# Nanobody design against a Solobacterium glutaredoxin domain-containing protein

The target, a glutaredoxin domain-containing protein from Solobacterium: MTKLPQLITTKNCPKCKLIKEYMVQRNFAYEALEAEKNMKLCRNLGIMIAPTMLVHHEDGIEQLIGFEEIQKFVDK

The starting nanobody, numbered sequentially rather than by an antibody scheme: DVQLVESGGGLVQPGGSLRLSCAASGDTSRVAQRGWYRQAPGKQRELVATITTGGITNYADSVKGRFTISRDNAKNTVYLQMNSLRPEDTAVYYCNAMLVFSENYRIMYWGQGTLVTVSS

Here is the predicted structure of the unmutated complex.
Amino acid sequence: MTKLPQLITTKNCPKCKLIKEYMVQRNFAYEALEAEKNMKLCRNLGIMIAPTMLVHHEDGIEQLIGFEEIQKFVDK
Amino acid sequence: DVQLVESGGGLVQPGGSLRLSCAASGDTSRVAQRGWYRQAPGKQRELVATITTGGITNYADSVKGRFTISRDNAKNTVYLQMNSLRPEDTAVYYCNAMLVFSENYRIMYWGQGTLVTVSS
Repeated sequence: MTKLPQLITTKNCPKCKLIKEYMVQRNFAYEALEAEKNMKLCRNLGIMIAPTMLVHHEDGIEQLIGFEEIQKFVDK
Repeated sequence: DVQLVESGGGLVQPGGSLRLSCAASGDTSRVAQRGWYRQAPGKQRELVATITTGGITNYADSVKGRFTISRDNAKNTVYLQMNSLRPEDTAVYYCNAMLVFSENYRIMYWGQGTLVTVSS
């Protein structure tokens, strides 16, 4: 079962706002998760920076850390 | 790509021991960390243990002192020695490899899982 990409964001995060706007502009489907409400997930996956996007595969998870890396993925 | 194959799961009584193995194949040049996760019915997948290429280990609090992660670089295999097993350790155990391509791009791979059942 394929999940939508999950965008991990925090409060008061200008880069999070920018990447969300970019993804909406590109009609890129995603699920937003607040890090503050998902702290166990973040600890288990070593997520320390927002924004971070998780791209789910059958056998793994890509972690795209920061605005630039996420933008590159969306532009593909 | 990296493929991971777990083995060693099974049924064991409380207090017993099992050793899980995870062989890696494919392009392992970028692997920075290997590890074990587990998922019990109705729960989220959780970290159990990790080991870096430099040999630094980390364990979940619930398994410290009972489980030991180790690796055999010649066989490209990691192990999880599980001692003093408890019913709450019952789960599907997934081995994991974290590949780092840059400071901002990494991929975590998991195997298909091996079932460990701890029950009297």

All structures and effects on binding described here came from computer prediction, not experiment.

## The binder's CDR3 loop

Trial 1 made the swaps N104Y/M108N in the binder's CDR3, and predicted binding was weaker. The model could place neither the starting design nor this variant reliably on the target, so no contacts explained the loss. The starting design remained the running best.

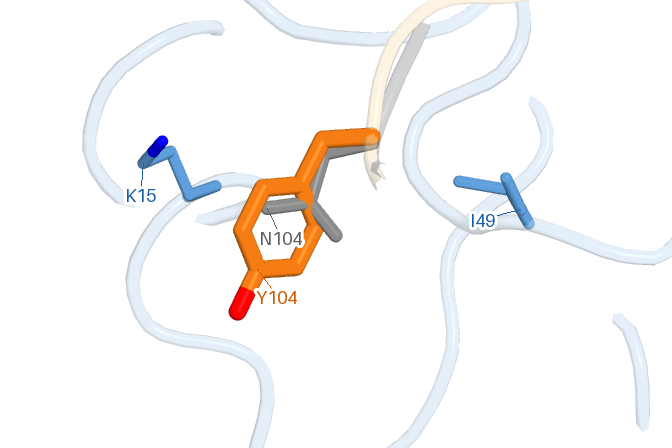
N104Y near target K15 and I49, with the old binder laid onto the new pose (old side chain gray, new orange, target blue). Throughout, dashed lines are the polar contacts of just the one model drawn; the text goes by what most predictions agree on, which may be fewer bonds.

Trial 2 tried N104R/M108L and also gave a predicted loss. Leucine kept position 108 hydrophobic, but the placement was again uncertain and the swaps' effects could not be separated. Both were dropped.

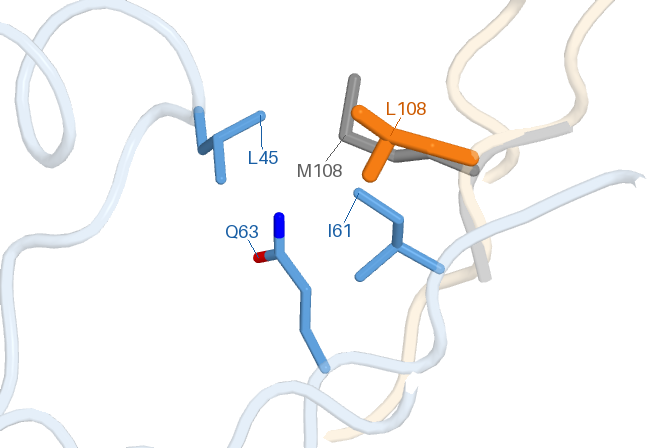
M108L with target L45, I61 and Q63.

In trial 3, I107K made the nanobody more likely to bind, by the model, and became the running best. A credible pose emerged, with the new lysine lying against target E62. A positive side chain might suit that acidic neighbor, but no salt bridge was seen, and this contact alone hardly explained the gain.

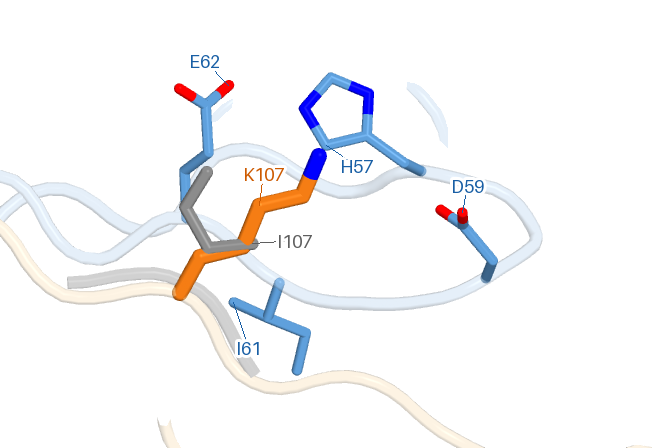
I107K with target H57, D59, I61 and E62.

## CDR3 along the target's strand

Trial 4, Y105W, was predicted to weaken binding sharply. The binder's Y105 had hydrogen-bonded to target E62 and rested against E62 and L64, both in a strand. With tryptophan the model lost its hold on the pose, perhaps because the larger ring fitted poorly or could not replace the hydroxyl's bond. Tyrosine stayed.

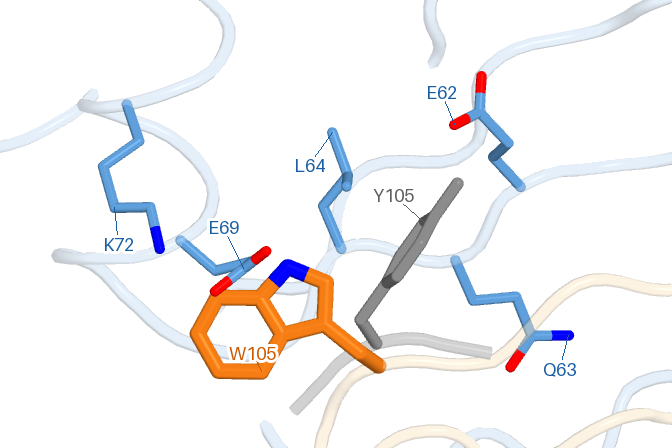
Y105W laid onto the earlier pose, with target E62, Q63, L64, E69 and K72.

Trial 5 introduced R106S, a large predicted loss. The binder's R106 had hydrogen-bonded to the backbone of target G46, in a loop, and to Q63, while lying along Q63 and I65. Its own backbone also paired with that of Q63. Serine left no dependable pose, presumably being too short to link loop and strand, and was discarded.

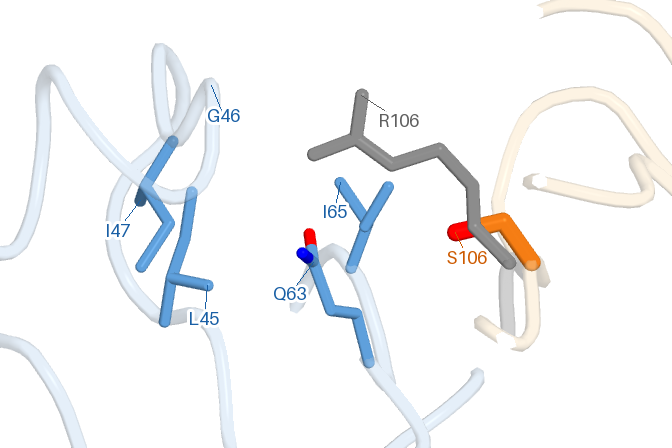
R106S with target L45, G46, I47, Q63 and I65.

With Y105R in trial 6, predicted binding was stronger, giving a new running best. Arginine turned the hydrogen bond to target E62 into a salt bridge and still touched L64, a plausible benefit of pairing opposite charges. Elsewhere, binder R106 gained a hydrogen bond to the target's L45 backbone, and K107 reached target H57. Binder W110 lost contact with target D59, while binder D1 came near that like charge.

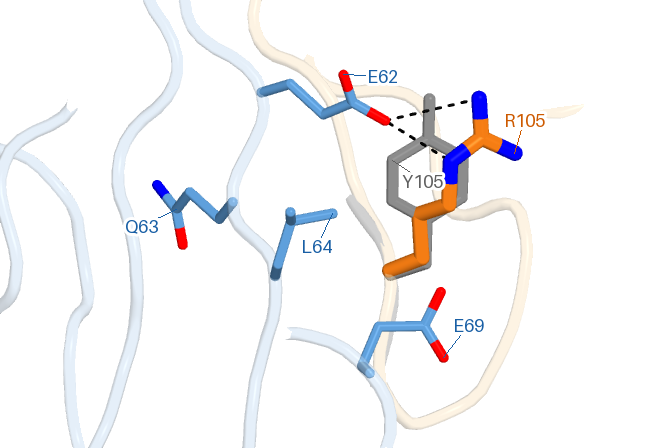
Y105R with target E62, Q63, L64 and E69.

Trial 7 combined R105Y/Y109F and left predicted binding about the same. Tyrosine restored the hydrogen bond to target E62, and F109 leaned on target D59 as Y109 had. The contacts gained elsewhere in trial 6 disappeared, as did the close approach of binder D1 to D59. The tie suggested that the salt bridge was dispensable, at least alongside F109. The running best kept R105 and Y109.

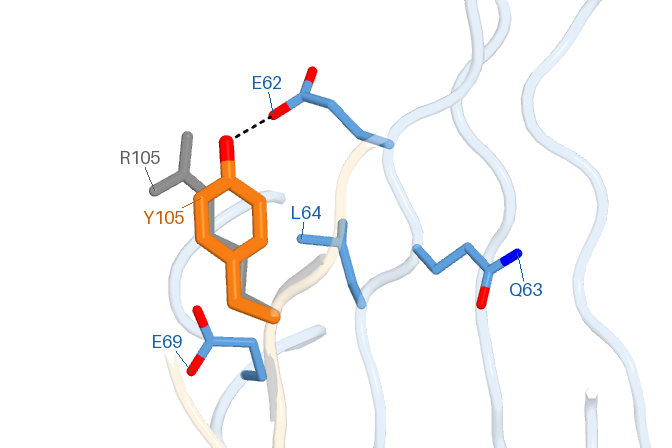
R105Y with target E62, Q63, L64 and E69.

In trial 8, R105H/Y109K produced a predicted gain, and both swaps were carried forward. Histidine exchanged the salt bridge to target E62 for a hydrogen bond and touched E62, L64 and helix residue E69. Lysine kept the contact with target D59, in a loop, and added a salt bridge to it. Binder R106 gained contact with target I65 but lost its bond to L45. The new charge pair may have helped, though neither swap was tested alone.

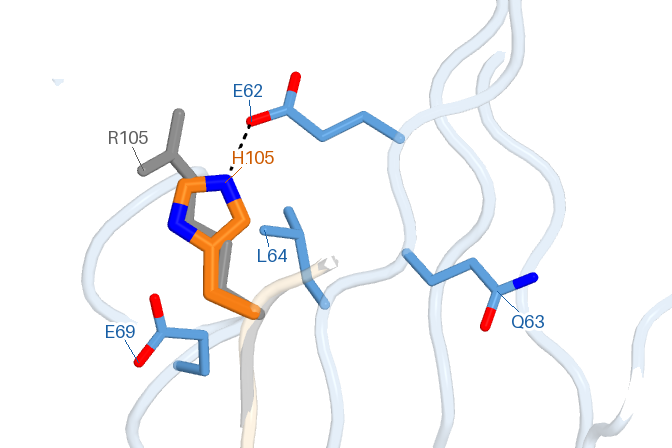
R105H with target E62, Q63, L64 and E69.

## The binder's side chains at 106 to 108

Trial 9, R106Q/M108S, left the design far less likely to bind, by the model. Besides the arginine linking target G46 and Q63, it removed the methionine that lay against L45 in a target helix and paired its backbone with target I61. No trustworthy pose remained. Either swap could have been responsible, and neither was kept.

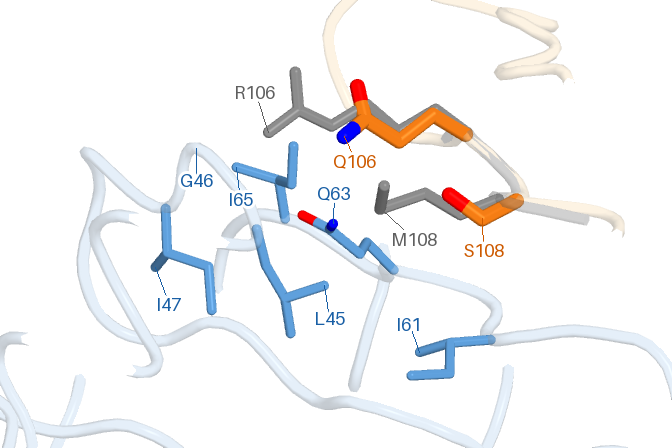
R106Q/M108S with target L45, G46, I47, I61, Q63 and I65.

Trial 10 reverted position 107 with K107I, and predicted binding was essentially unchanged. By then the lysine touched target H57 and E62 and formed a salt bridge with D59. Isoleucine touched only E62, and binder R106 lost contact with target I65. The running best retained lysine, although its advantage in trial 3 evidently depended on the surrounding sequence.

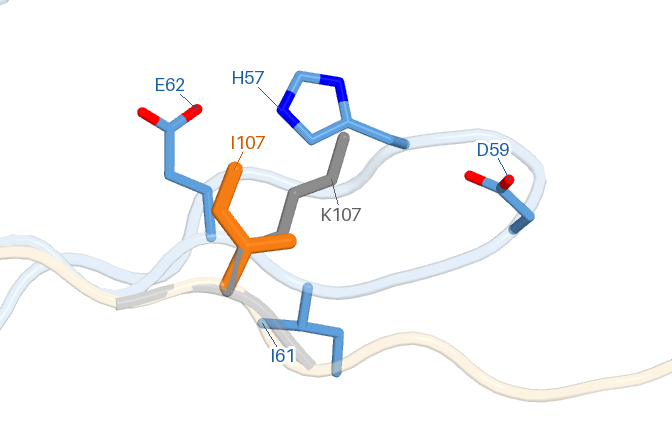
K107I with target H57, D59, I61 and E62.

Trial 11 repeated R106S on the current running best, and predicted binding again fell steeply. Without arginine's hydrogen bonds to target G46 and Q63, the model could not settle on a placement. The swaps adopted at 105 and 109 had not made R106 expendable, so it stayed.

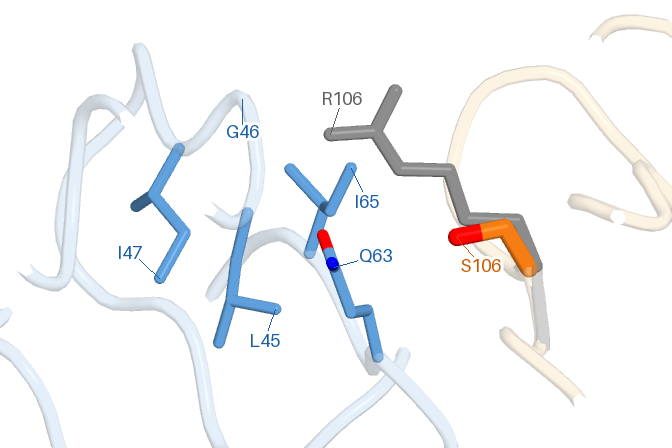
R106S with target L45, G46, I47, Q63 and I65.

Trial 12 tested M108G, which was predicted to weaken binding greatly. The contact with target L45 and the backbone bond to I61 vanished, and the nanobody took a different pose in which G108 touched nothing consistently. Glycine offers no hydrophobic side chain and loosens the backbone, and either could have undone the pairing. Methionine was retained.

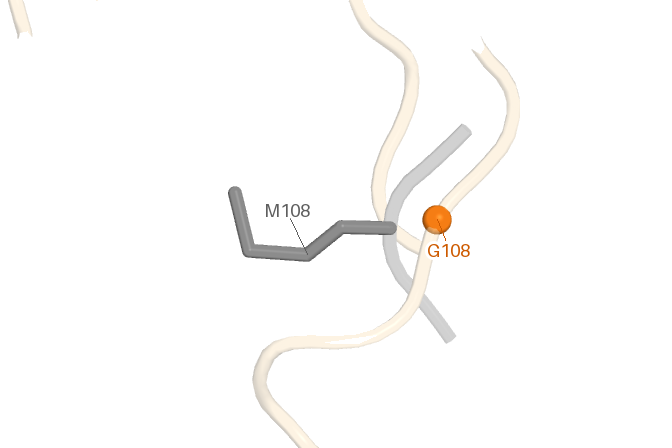
M108G with the old binder laid onto the new pose and no target residue close enough to draw.

## Around the target's I65 and G46

In trial 13, N104H made no clear difference to predicted binding. Like asparagine, histidine paired its backbone with target I65 and lay against that residue. It also reached target E69, to no apparent benefit, and the running best kept N104.

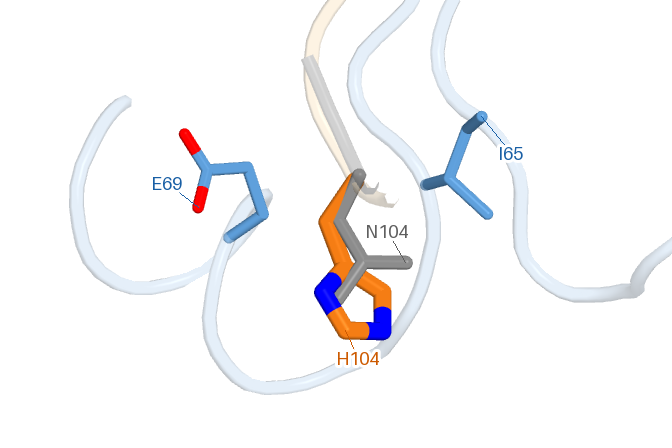
N104H with target I65 and E69.

Trial 14 made the swap R106Y, and predicted binding was much weaker. The model no longer found a convincing pose, so bulk alone seemed insufficient. A rigid, neutral ring probably could not reproduce arginine's flexible reach and hydrogen bonds to target G46 and Q63. The swap was dropped.

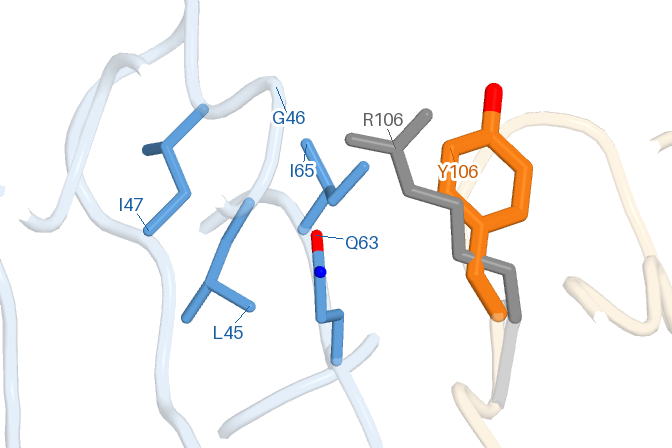
R106Y with target L45, G46, I47, Q63 and I65.

After N104G in trial 15, the design was about as likely to bind as before, by the model. Glycine gave up the side-chain contact with target I65 but preserved the backbone hydrogen bond. Together with trial 13, this suggested that position 104 worked mainly through its backbone. Asparagine stayed.

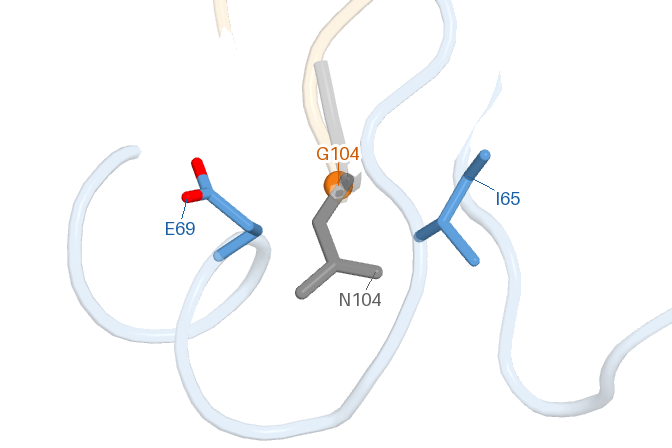
N104G with target I65 and E69.

Trial 16, R106P, brought a large predicted loss and was set aside. The pose became unreliable, as with every other replacement of this arginine, pointing again to its side-chain bonds to target G46 and Q63. Proline also lacks the backbone NH, which could have further hindered pairing with Q63.

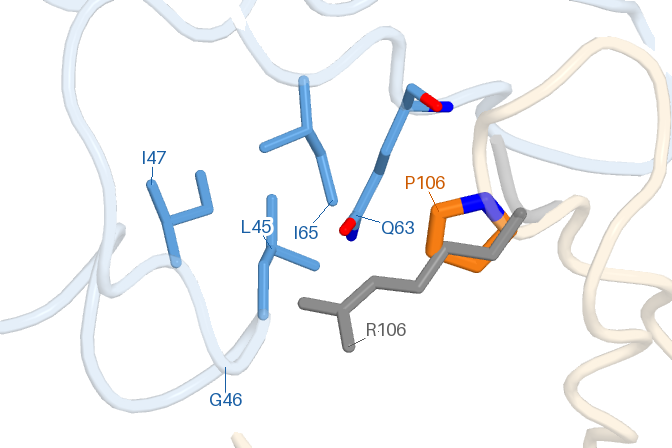
R106P laid onto the earlier pose, with target L45, G46, I47, Q63 and I65.

## The target's surface from H57 to E62

In trial 17, K107F was predicted to strengthen binding and became the running best. Phenylalanine gave up the salt bridge to target D59 but spread across H57, D59, G60, I61 and E62, and binder W110 regained contact with D59. A flat ring covering this surface appeared to be worth more than the charge pair.

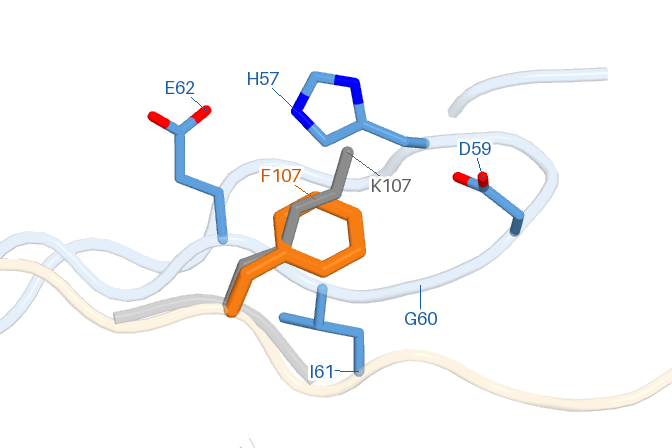
K107F with target H57, D59, G60, I61 and E62.

Trial 18 tried F107Q, and predicted binding became far weaker. Glutamine touched only target E62, and binder W110 came away from D59. The lost coverage was a likely cause, although isoleucine had equally sparse contacts and had matched lysine, so contacts did not fully explain the size of the loss. Phenylalanine stayed.

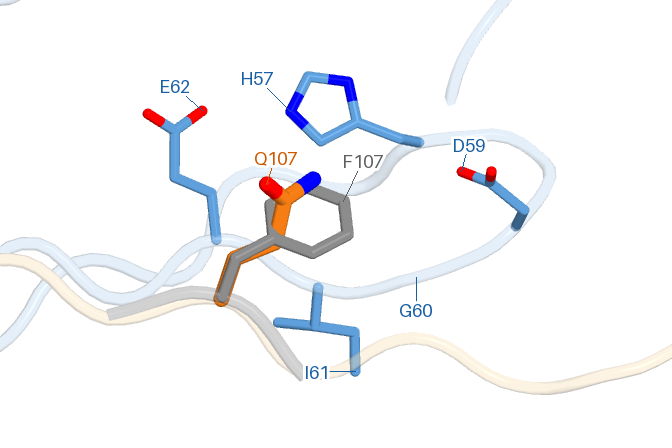
F107Q with target H57, D59, G60, I61 and E62.

With F107W in trial 19, the design was less likely to bind, by the model. Tryptophan kept target H57 and E62 but missed D59, G60 and I61, and binder W110 again lost D59. The larger ring apparently could not settle as closely, so the swap was not adopted.

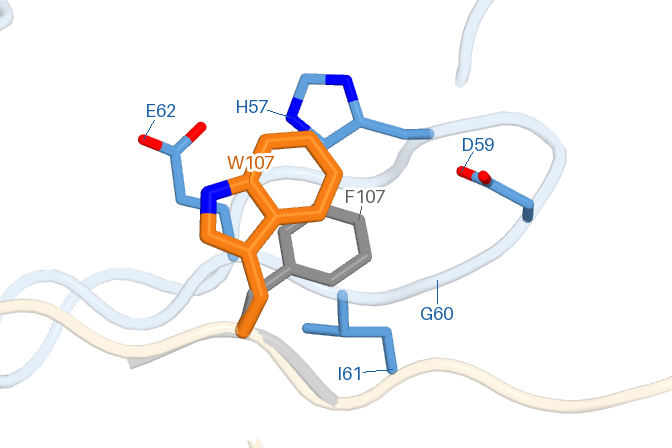
F107W with target H57, D59, G60, I61 and E62.

## The whole interface

The best design overall came from trial 17 and carried Y105H/I107F/Y109K. It was far more likely to bind than the starting design, by the model, although its predicted interface was only moderately confident.

Its sequence: DVQLVESGGGLVQPGGSLRLSCAASGDTSRVAQRGWYRQAPGKQRELVATITTGGITNYADSVKGRFTISRDNAKNTVYLQMNSLRPEDTAVYYCNAMLVFSENHRFMKWGQGTLVTVSS

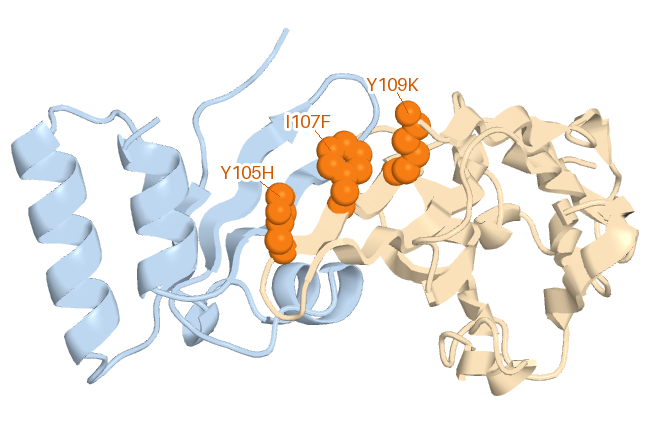
The final complex, with the target pale blue, the binder pale orange and side chains that differ from the start as orange spheres.

The predictions favored a binder running alongside the target's D59 to I65 stretch, with backbone hydrogen bonds from binder N104, R106, M108 and W110 to target I65, Q63, I61 and D59, respectively. In the framework, binder Y37 and R45 hydrogen-bonded to target N44, and binder D1 sat near the like-charged D59, but these positions were never varied.

Among the binder's side chains, the model favored arginine at 106 to link target G46 and Q63, methionine at 108 against L45, and phenylalanine at 107 to cover the surface from H57 to E62. Position 105 suited a hydrogen-bonding partner for E62 that also touched L64, with histidine doing best when paired with lysine at 109 opposite D59. Position 104 tolerated histidine or glycine, both of which kept its backbone bond. The predictions argued against replacing R106, stripping the side chain from 108, putting tryptophan at 105 or 107, or using glutamine at 107.